# Editing a minibinder against RecX

The target is the regulatory protein RecX from Pseudomonadaceae.

Target sequence: MSAVLDTPVAIRRTAMDLLARREHGRVELTRKLRQRGASDELIEPELDRLAEEGLLSEARYLESFIRYRSGSGYGPARIREELGQRGLARADIEQALRESEVDWAERMRDVWQRKFAGQRPQDRAAVPSRPDFSLTGASPWI

Starting binder: SEEEAYIIIKAVNEFRSEHPYLKDPEKKEKIKKSIKSFLKEAGLSDEKVEEIADKIIDLIEEGKEEEYGGNYDD

A model of the two together, with the target as the first chain:
Amino acid sequence: MSAVLDTPVAIRRTAMDLLARREHGRVELTRKLRQRGASDELIEPELDRLAEEGLLSEARYLESFIRYRSGSGYGPARIREELGQRGLARADIEQALRESEVDWAERMRDVWQRKFAGQRPQDRAAVPSRPDFSLTGASPWI
Amino acid sequence: SEEEAYIIIKAVNEFRSEHPYLKDPEKKEKIKKSIKSFLKEAGLSDEKVEEIADKIIDLIEEGKEEEYGGNYDD
């Protein structure tokens, strides 16, 4: 049974374990610590300390998120929305998208080609069937 | 320990970009050697270097798979 995180040491230890698995945004890390019983009064100073030490970095989180989601076939509109839901500031999201080396047009073409690879997309009437194209239920591209 | 956790996070952040190459056994071994050099420079003993290098590779492989996939969806 997880102990309640009621000391700075316990909060820091738990946060470091989470950060070792992957990058986190501040909002997500705060939520996970709350779920384990930590109070905001104790969480905030510890996350400030971790950010000062470079262990918590929203800039690295943004870069990693964009690289991962774009490689999974999501476009910039969906990525922008998801990062906003995670509490990242709009200006930071837009900066990270601008700095990304992802060729969004090429990624969109790759997604289409992989979706229809076994069906020879070039042989269809140039427009794929809508029911067959529901990988996400809604287009991740605008 | 806390020092080991700090070193592990620094190493994962340094080597996370190597994830696509871990499928190739030869490249994986070269990456592991680079991780070991990083850990030795951080001051870890030879026994700890071997153990922690394997842990770092596991963390990089596991973290990429769960990082932002379906586990994120609300």

Every complex described here is a computer model, and every binding outcome is predicted rather than measured.

## 1. E2Y/Y72F

What happens when binder Glu2 becomes tyrosine and Tyr72 becomes phenylalanine?

Prediction: The mutant scores below the starting design, which remains the reference. Glu2, in the first helix, forms a salt bridge with target Arg12 and touches Met16, while Tyr72, in the terminal loop, rests against target Arg86. The mutant has no reliable pose. Losing the charge pair may matter, but the two edits are not separated here.

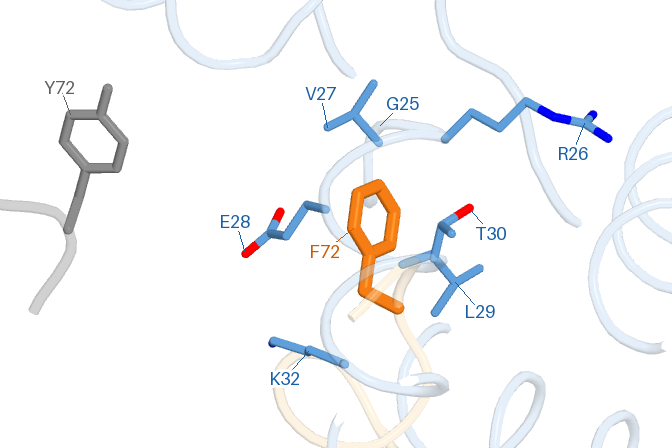
Y72F laid onto the earlier pose near target Val27, Glu28 and Lys32, with the old side chain gray, the new one orange and target residues blue. Here and below, any dashes link polar atoms that lie close in one sampled model; only those that persist from model to model count as bonds in the text.

## 2. N13I

How does isoleucine fare in place of Asn13, in the binder's first helix?

Prediction: Predicted affinity rises, and this mutant becomes the reference. Asparagine only grazes target Glu23 and Arg60, whereas isoleucine packs against Leu55 and Arg60. A nonpolar side chain probably suits the leucine and the hydrocarbon stem of the arginine. Binder Glu2 stops packing against target Arg12.

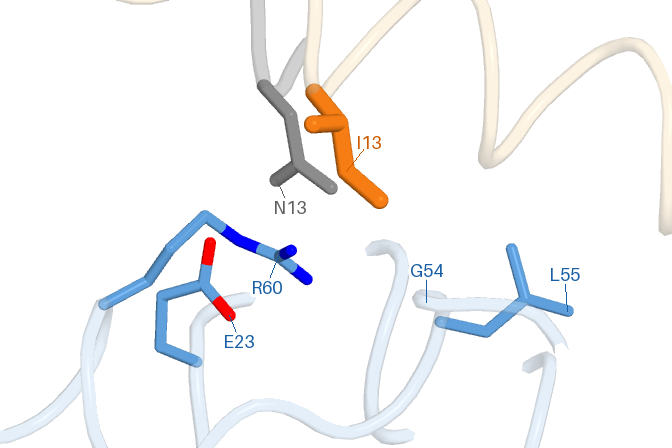
N13I with target Glu23, Leu55 and Arg60.

## 3. R16I/E67M

What if binder Arg16 and Glu67 both become nonpolar?

Prediction: The mutant comes out far behind, and the reference stands. Arg16, in the first helix, donates a hydrogen bond to the backbone of target Ala20 and lies against Arg22. Glu67, in the third helix, has no steady partner. No dependable pose emerges, so the lost hydrogen bond is a plausible but unproven cause.

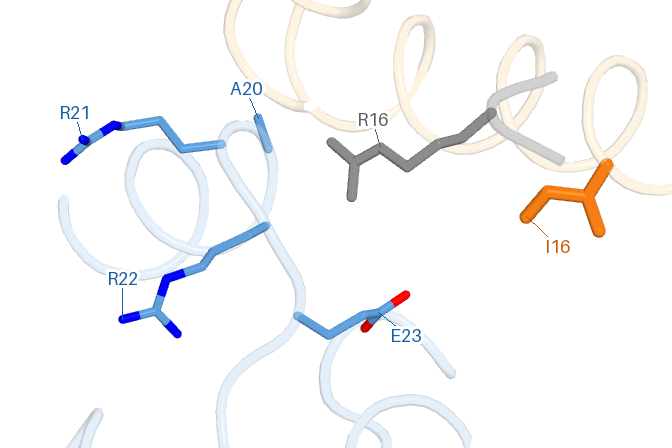
R16I laid onto the earlier pose beside target Ala20, Arg22 and Glu23.

## 4. N71Y/Y72F

What comes of placing tyrosine and phenylalanine together in the binder's terminal loop?

Prediction: The mutant scores about level with the reference and is not kept. Asn71 only brushes target Arg86, as Tyr72 does Glu28 and Arg86. The new Tyr71 packs against target Arg22, hydrogen-bonds to the Glu23 backbone and reaches Arg86 through its own backbone, while Phe72 meets target Phe65. Binder Ile13 loses target Leu55, and the added contacts bring no net gain.

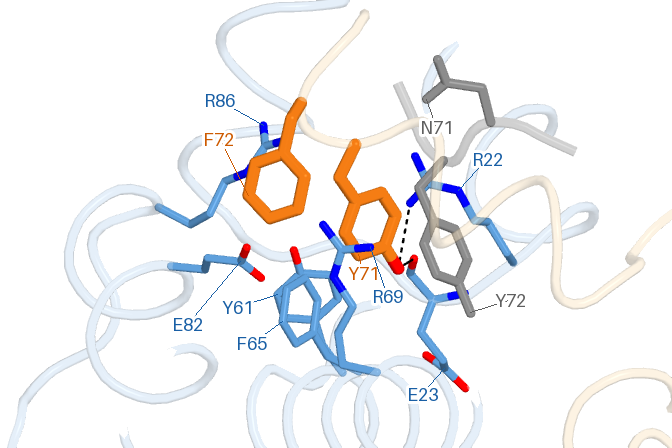
N71Y/Y72F, with the old binder laid onto the new pose, near target Arg22, Glu23, Phe65 and Arg86.

## 5. L59I

Does it matter whether binder position 59, in the third helix, holds leucine or isoleucine?

Prediction: Isoleucine is inferior by the score, so leucine stays. Leu59 lightly touches target Ala20, and Ile59 lightly touches Ala20 and Arg21. Binder Glu2 and Ala5 gain contact with target Met16, while Ile13 loses Leu55. These shifts explain little, though isoleucine's branch near the backbone may fit the helix less well.

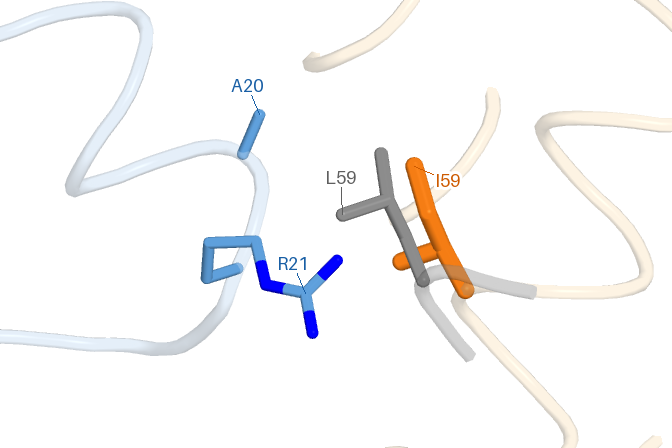
L59I with target Ala20 and Arg21.

## 6. K10F

What does an aromatic ring do in place of binder Lys10?

Prediction: Predicted affinity falls sharply, and the edit is dropped. Lys10 packs against target Leu55 from the first helix, but the mutant cannot be placed with confidence. A flexible chain with a charged tip may suit this spot, close to target Glu53, better than a rigid ring.

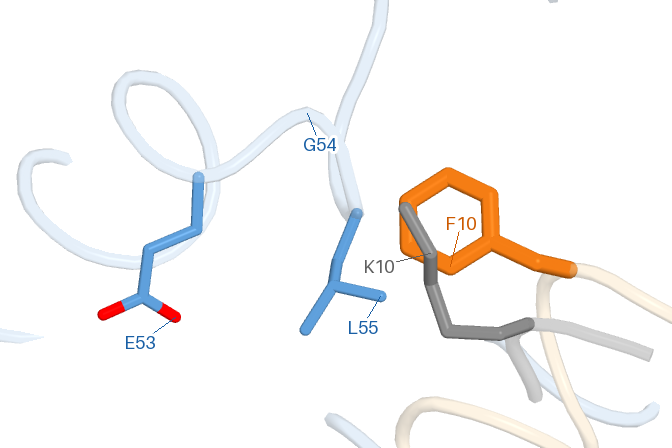
K10F with target Glu53, Gly54 and Leu55.

## 7. Y68F

What follows from removing the hydroxyl of binder Tyr68, in the third helix?

Prediction: The score is essentially unchanged, and the reference is retained. The tyrosine only skims the target's own Tyr68, whereas phenylalanine nestles against target Tyr61, Ser64, Phe65 and Tyr68. Binder Glu2 gains target Met16 and Lys10 hydrogen-bonds to the Glu53 backbone, but Ile13 loses Leu55. The hydroxyl appears dispensable.

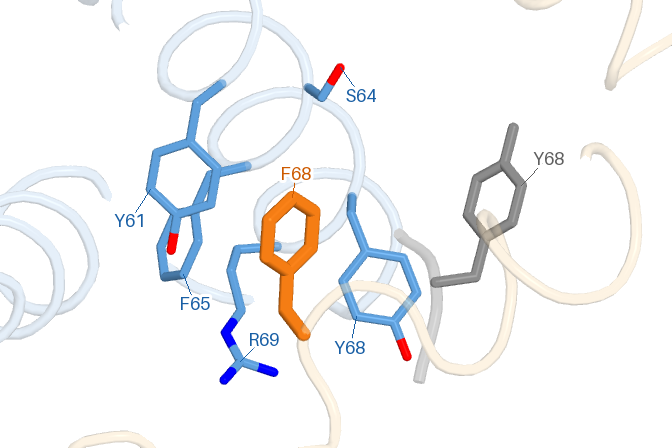
Y68F, with the old binder laid onto the new pose, among target Tyr61, Ser64, Phe65 and Tyr68.

## 8. Y6W

How does tryptophan compare with Tyr6, in the binder's first helix?

Prediction: The mutant scores below the reference and is set aside. Tyr6 lies against target Leu55, and with tryptophan the pose becomes uncertain. The larger ring system may be hard to accommodate.

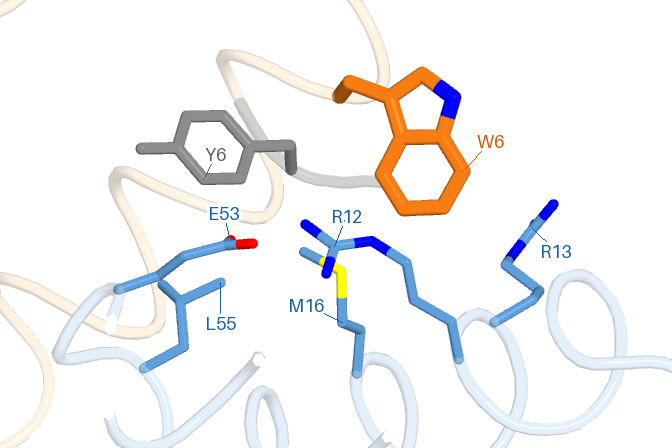
Y6W with target Arg12, Met16, Glu53 and Leu55.

## 9. I13N/H19F

What if binder Ile13 returns to asparagine while His19 becomes phenylalanine?

Prediction: The pair comes out behind, so neither edit is kept. Ile13 packs against target Leu55 and Arg60, His19 has no lasting target contact, and the mutant lacks a trustworthy pose. Undoing N13I could account for the decline, leaving the effect of H19F unknown.

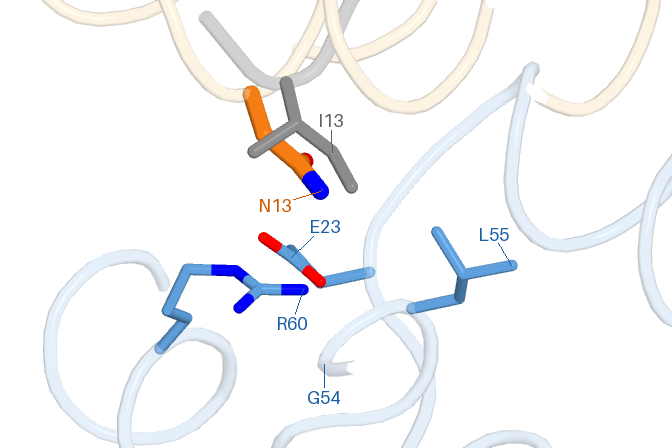
I13N with target Glu23, Leu55 and Arg60.

## 10. E67T

What is the effect of a short, uncharged threonine in place of binder Glu67?

Prediction: Predicted affinity holds steady, and the reference does not change. Glutamate has no stable partner here, while threonine packs against target Arg22 and Tyr68. The charge seems unnecessary in this design, and the new packing offers no clear advantage.

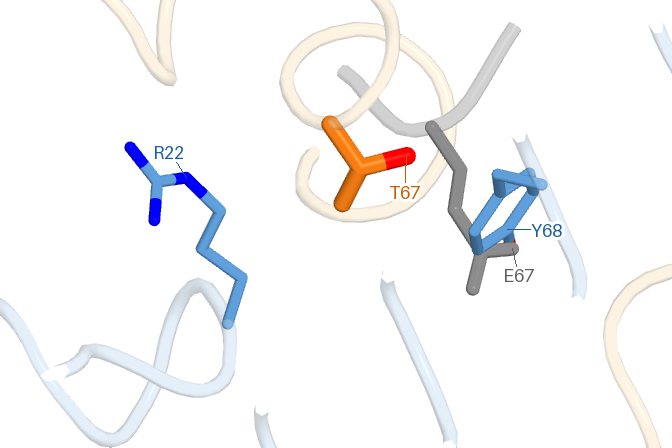
E67T, with the old binder laid onto the new pose, beside target Arg22 and Tyr68.

## 11. L59I/E67D

How does the binder respond to isoleucine at 59 combined with aspartate at 67?

Prediction: The mutant is inferior by the score and is discarded. Position 59 loses its faint contact with target Ala20, and position 67, previously unengaged, just reaches target Arg22. L59I scores below the reference on its own, so aspartate need not be responsible.

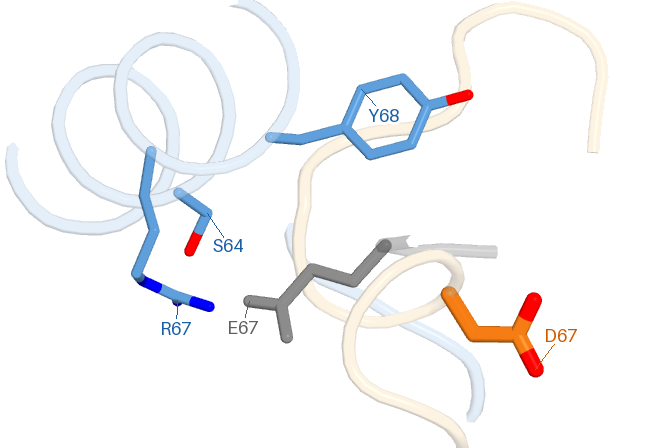
E67D with target Ser64, Arg67 and Tyr68.

## 12. R16V

What happens when valine replaces binder Arg16?

Prediction: The mutant scores far below the reference, and arginine stays. No reliable pose is found. Valine can neither reproduce the side-chain hydrogen bond to the backbone of target Ala20 nor match arginine's reach toward Arg22. This single edit suggests that losing Arg16 could also explain mutant 3.

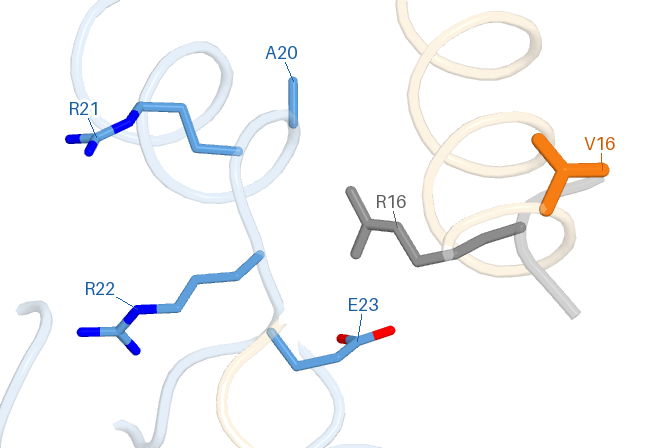
R16V laid onto the earlier pose beside target Ala20, Arg22 and Glu23.

## 13. Y6K/V12S

What do lysine at 6 and serine at 12 do to the binder's first helix?

Prediction: The mutant comes out ahead and becomes the reference. Val12 only grazes target Ala20, whereas serine hydrogen-bonds to its backbone. Position 6 trades target Leu55 for Met16, though lysine brings a positive charge close to Arg12. Binder Glu2 regains packing against target Arg12, and Ile13 loses Leu55. The new hydrogen bond may help, but neither edit is tested alone.

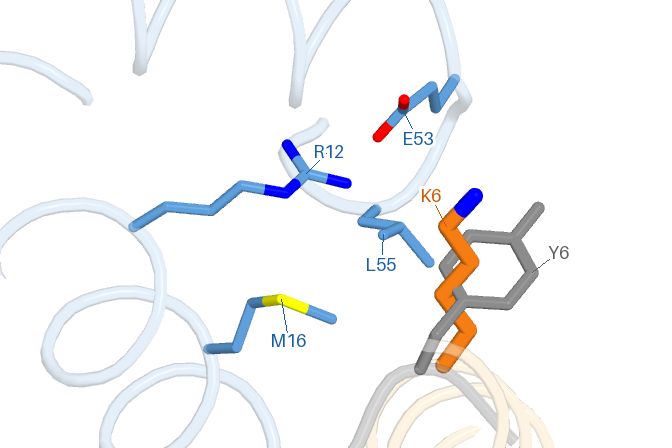
Y6K with target Arg12, Met16, Glu53 and Leu55.

## 14. G70M

What changes when Gly70, in the binder's terminal loop, becomes methionine?

Prediction: The mutant roughly ties with the reference and is not adopted. A marginal contact with target Arg86 gives way to one with target Tyr68, and the pose shifts. Binder Arg16 gains a hydrogen bond to the target Leu19 backbone and packing against Glu23, and the backbone of binder Glu67 bonds to target Tyr68. However, binder Ile9 loses target Leu19 and Lys10 loses Leu55, so gains and losses may cancel.

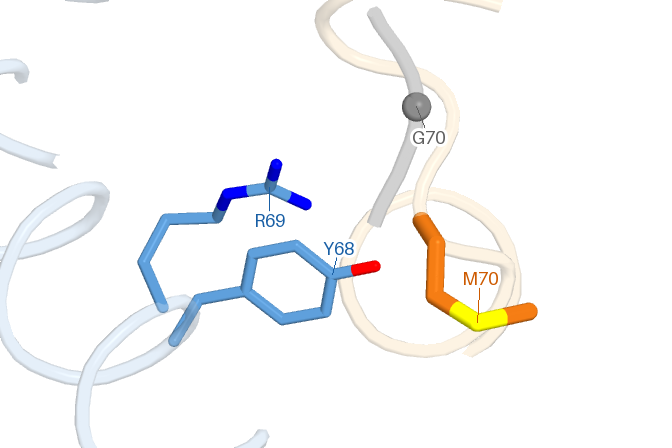
G70M, with the old binder laid onto the new pose, near target Tyr68 and Arg69.

## 15. Y72F

What does phenylalanine at binder position 72 do on its own?

Prediction: Predicted affinity hardly moves, and tyrosine is retained. Both rings rest against target Arg86, and phenylalanine also meets Glu28. This points toward E2Y as the liability in mutant 1, although the surrounding design has since changed.

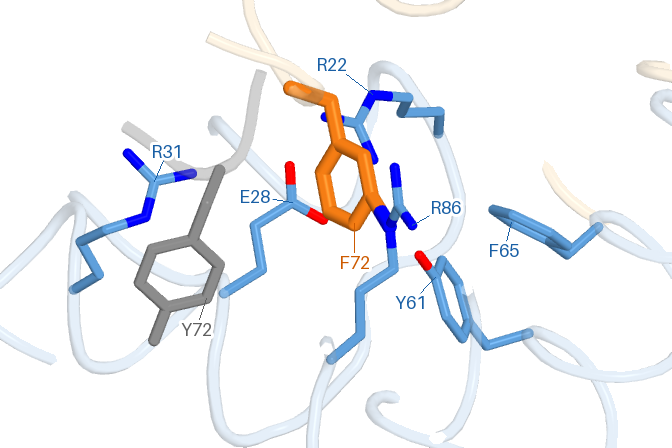
Y72F, with the old binder laid onto the new pose, near target Glu28 and Arg86.

## 16. K64H

How does histidine fare in place of Lys64, in the binder's third helix?

Prediction: The mutant scores far above the reference and takes its place. Lysine has no steady contact, while histidine both packs against target Tyr68 and hydrogen-bonds to it. Binder Glu66 and Glu67 gain salt bridges to target Lys32 and Arg22, respectively, and Ser12 packs against Ala20. The polar ring probably anchors this helix. Shedding a positive charge may help too, since Lys64 lies near target Arg67 in the starting design.

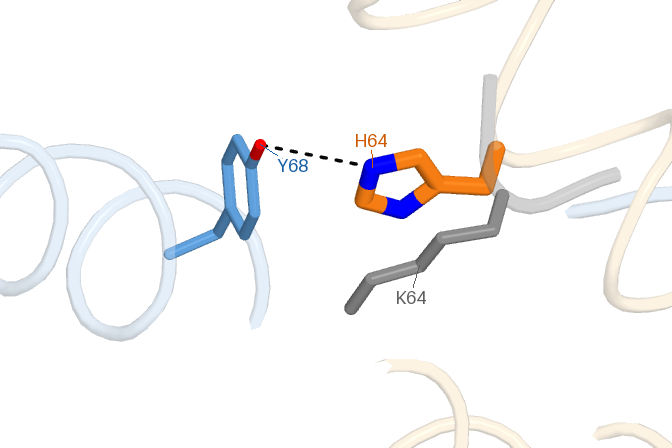
K64H with target Tyr68.

## 17. S12P

What if proline replaces binder Ser12?

Prediction: Predicted affinity drops steeply, and serine stays. Its hydrogen bond and packing with target Ala20 dwindle to a glancing touch. Binder Glu2 also loses target Met16, and Ile9 loses Leu19. Proline lacks both a hydroxyl and a backbone NH, so it probably disturbs the helix as well as removing the bond.

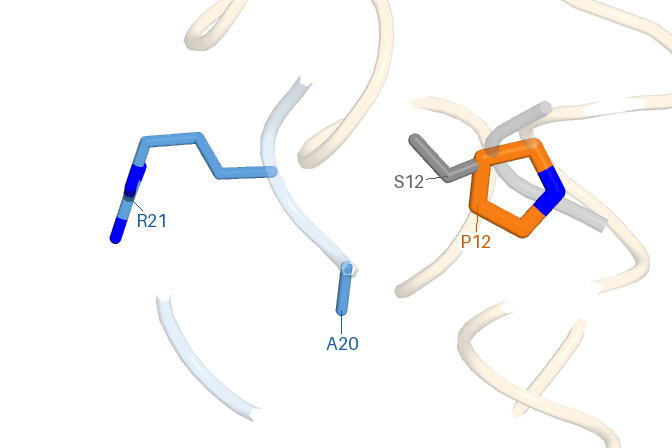
S12P with target Ala20 and Arg21.

## The final design

Mutant 16 is the best overall, carrying Y6K, V12S, N13I and K64H. It scores far above the start, and its interface is predicted with confidence.

Final sequence: SEEEAKIIIKASIEFRSEHPYLKDPEKKEKIKKSIKSFLKEAGLSDEKVEEIADKIIDLIEEGHEEEYGGNYDD

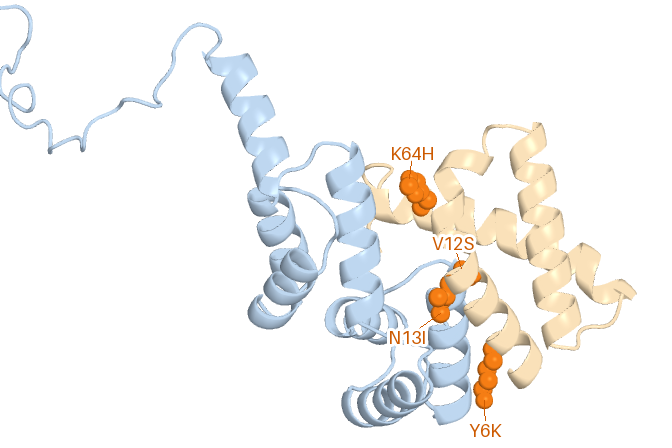
The whole final complex, with the target pale blue, the binder pale orange and side chains that differ from the start as orange spheres.

## What RecX wants from a binder

Along the binder's first helix, the predictions favor nonpolar packing with well-placed polar groups. Ile9 covers target Met16, Leu19, Ala20 and Leu55, while Lys10 rests on Leu55 and Ile13 on Arg60. Ser12 hydrogen-bonds to the target Ala20 backbone, and Glu2 and Arg16 pair with target Arg12 and Glu23. Lys6 is carried along with Ser12, its own benefit unproven.

In the third helix, they favor leucine at 59, against target Ala20 and Arg21, and histidine at 64, against target Tyr68. Either tyrosine or phenylalanine at 68 suits the target's aromatic patch around Phe65. Binder Glu62, Glu66 and Glu67 complement target Arg21, Arg22, Lys32 and Arg86, although threonine serves equally at 67 in an earlier design.

The predictions disfavor tryptophan at 6, phenylalanine at 10, proline at 12, short nonpolar replacements for Arg16, isoleucine at 59 and probably tyrosine at 2. The edits tried in the terminal loop bring no predicted gain, even when they add contacts.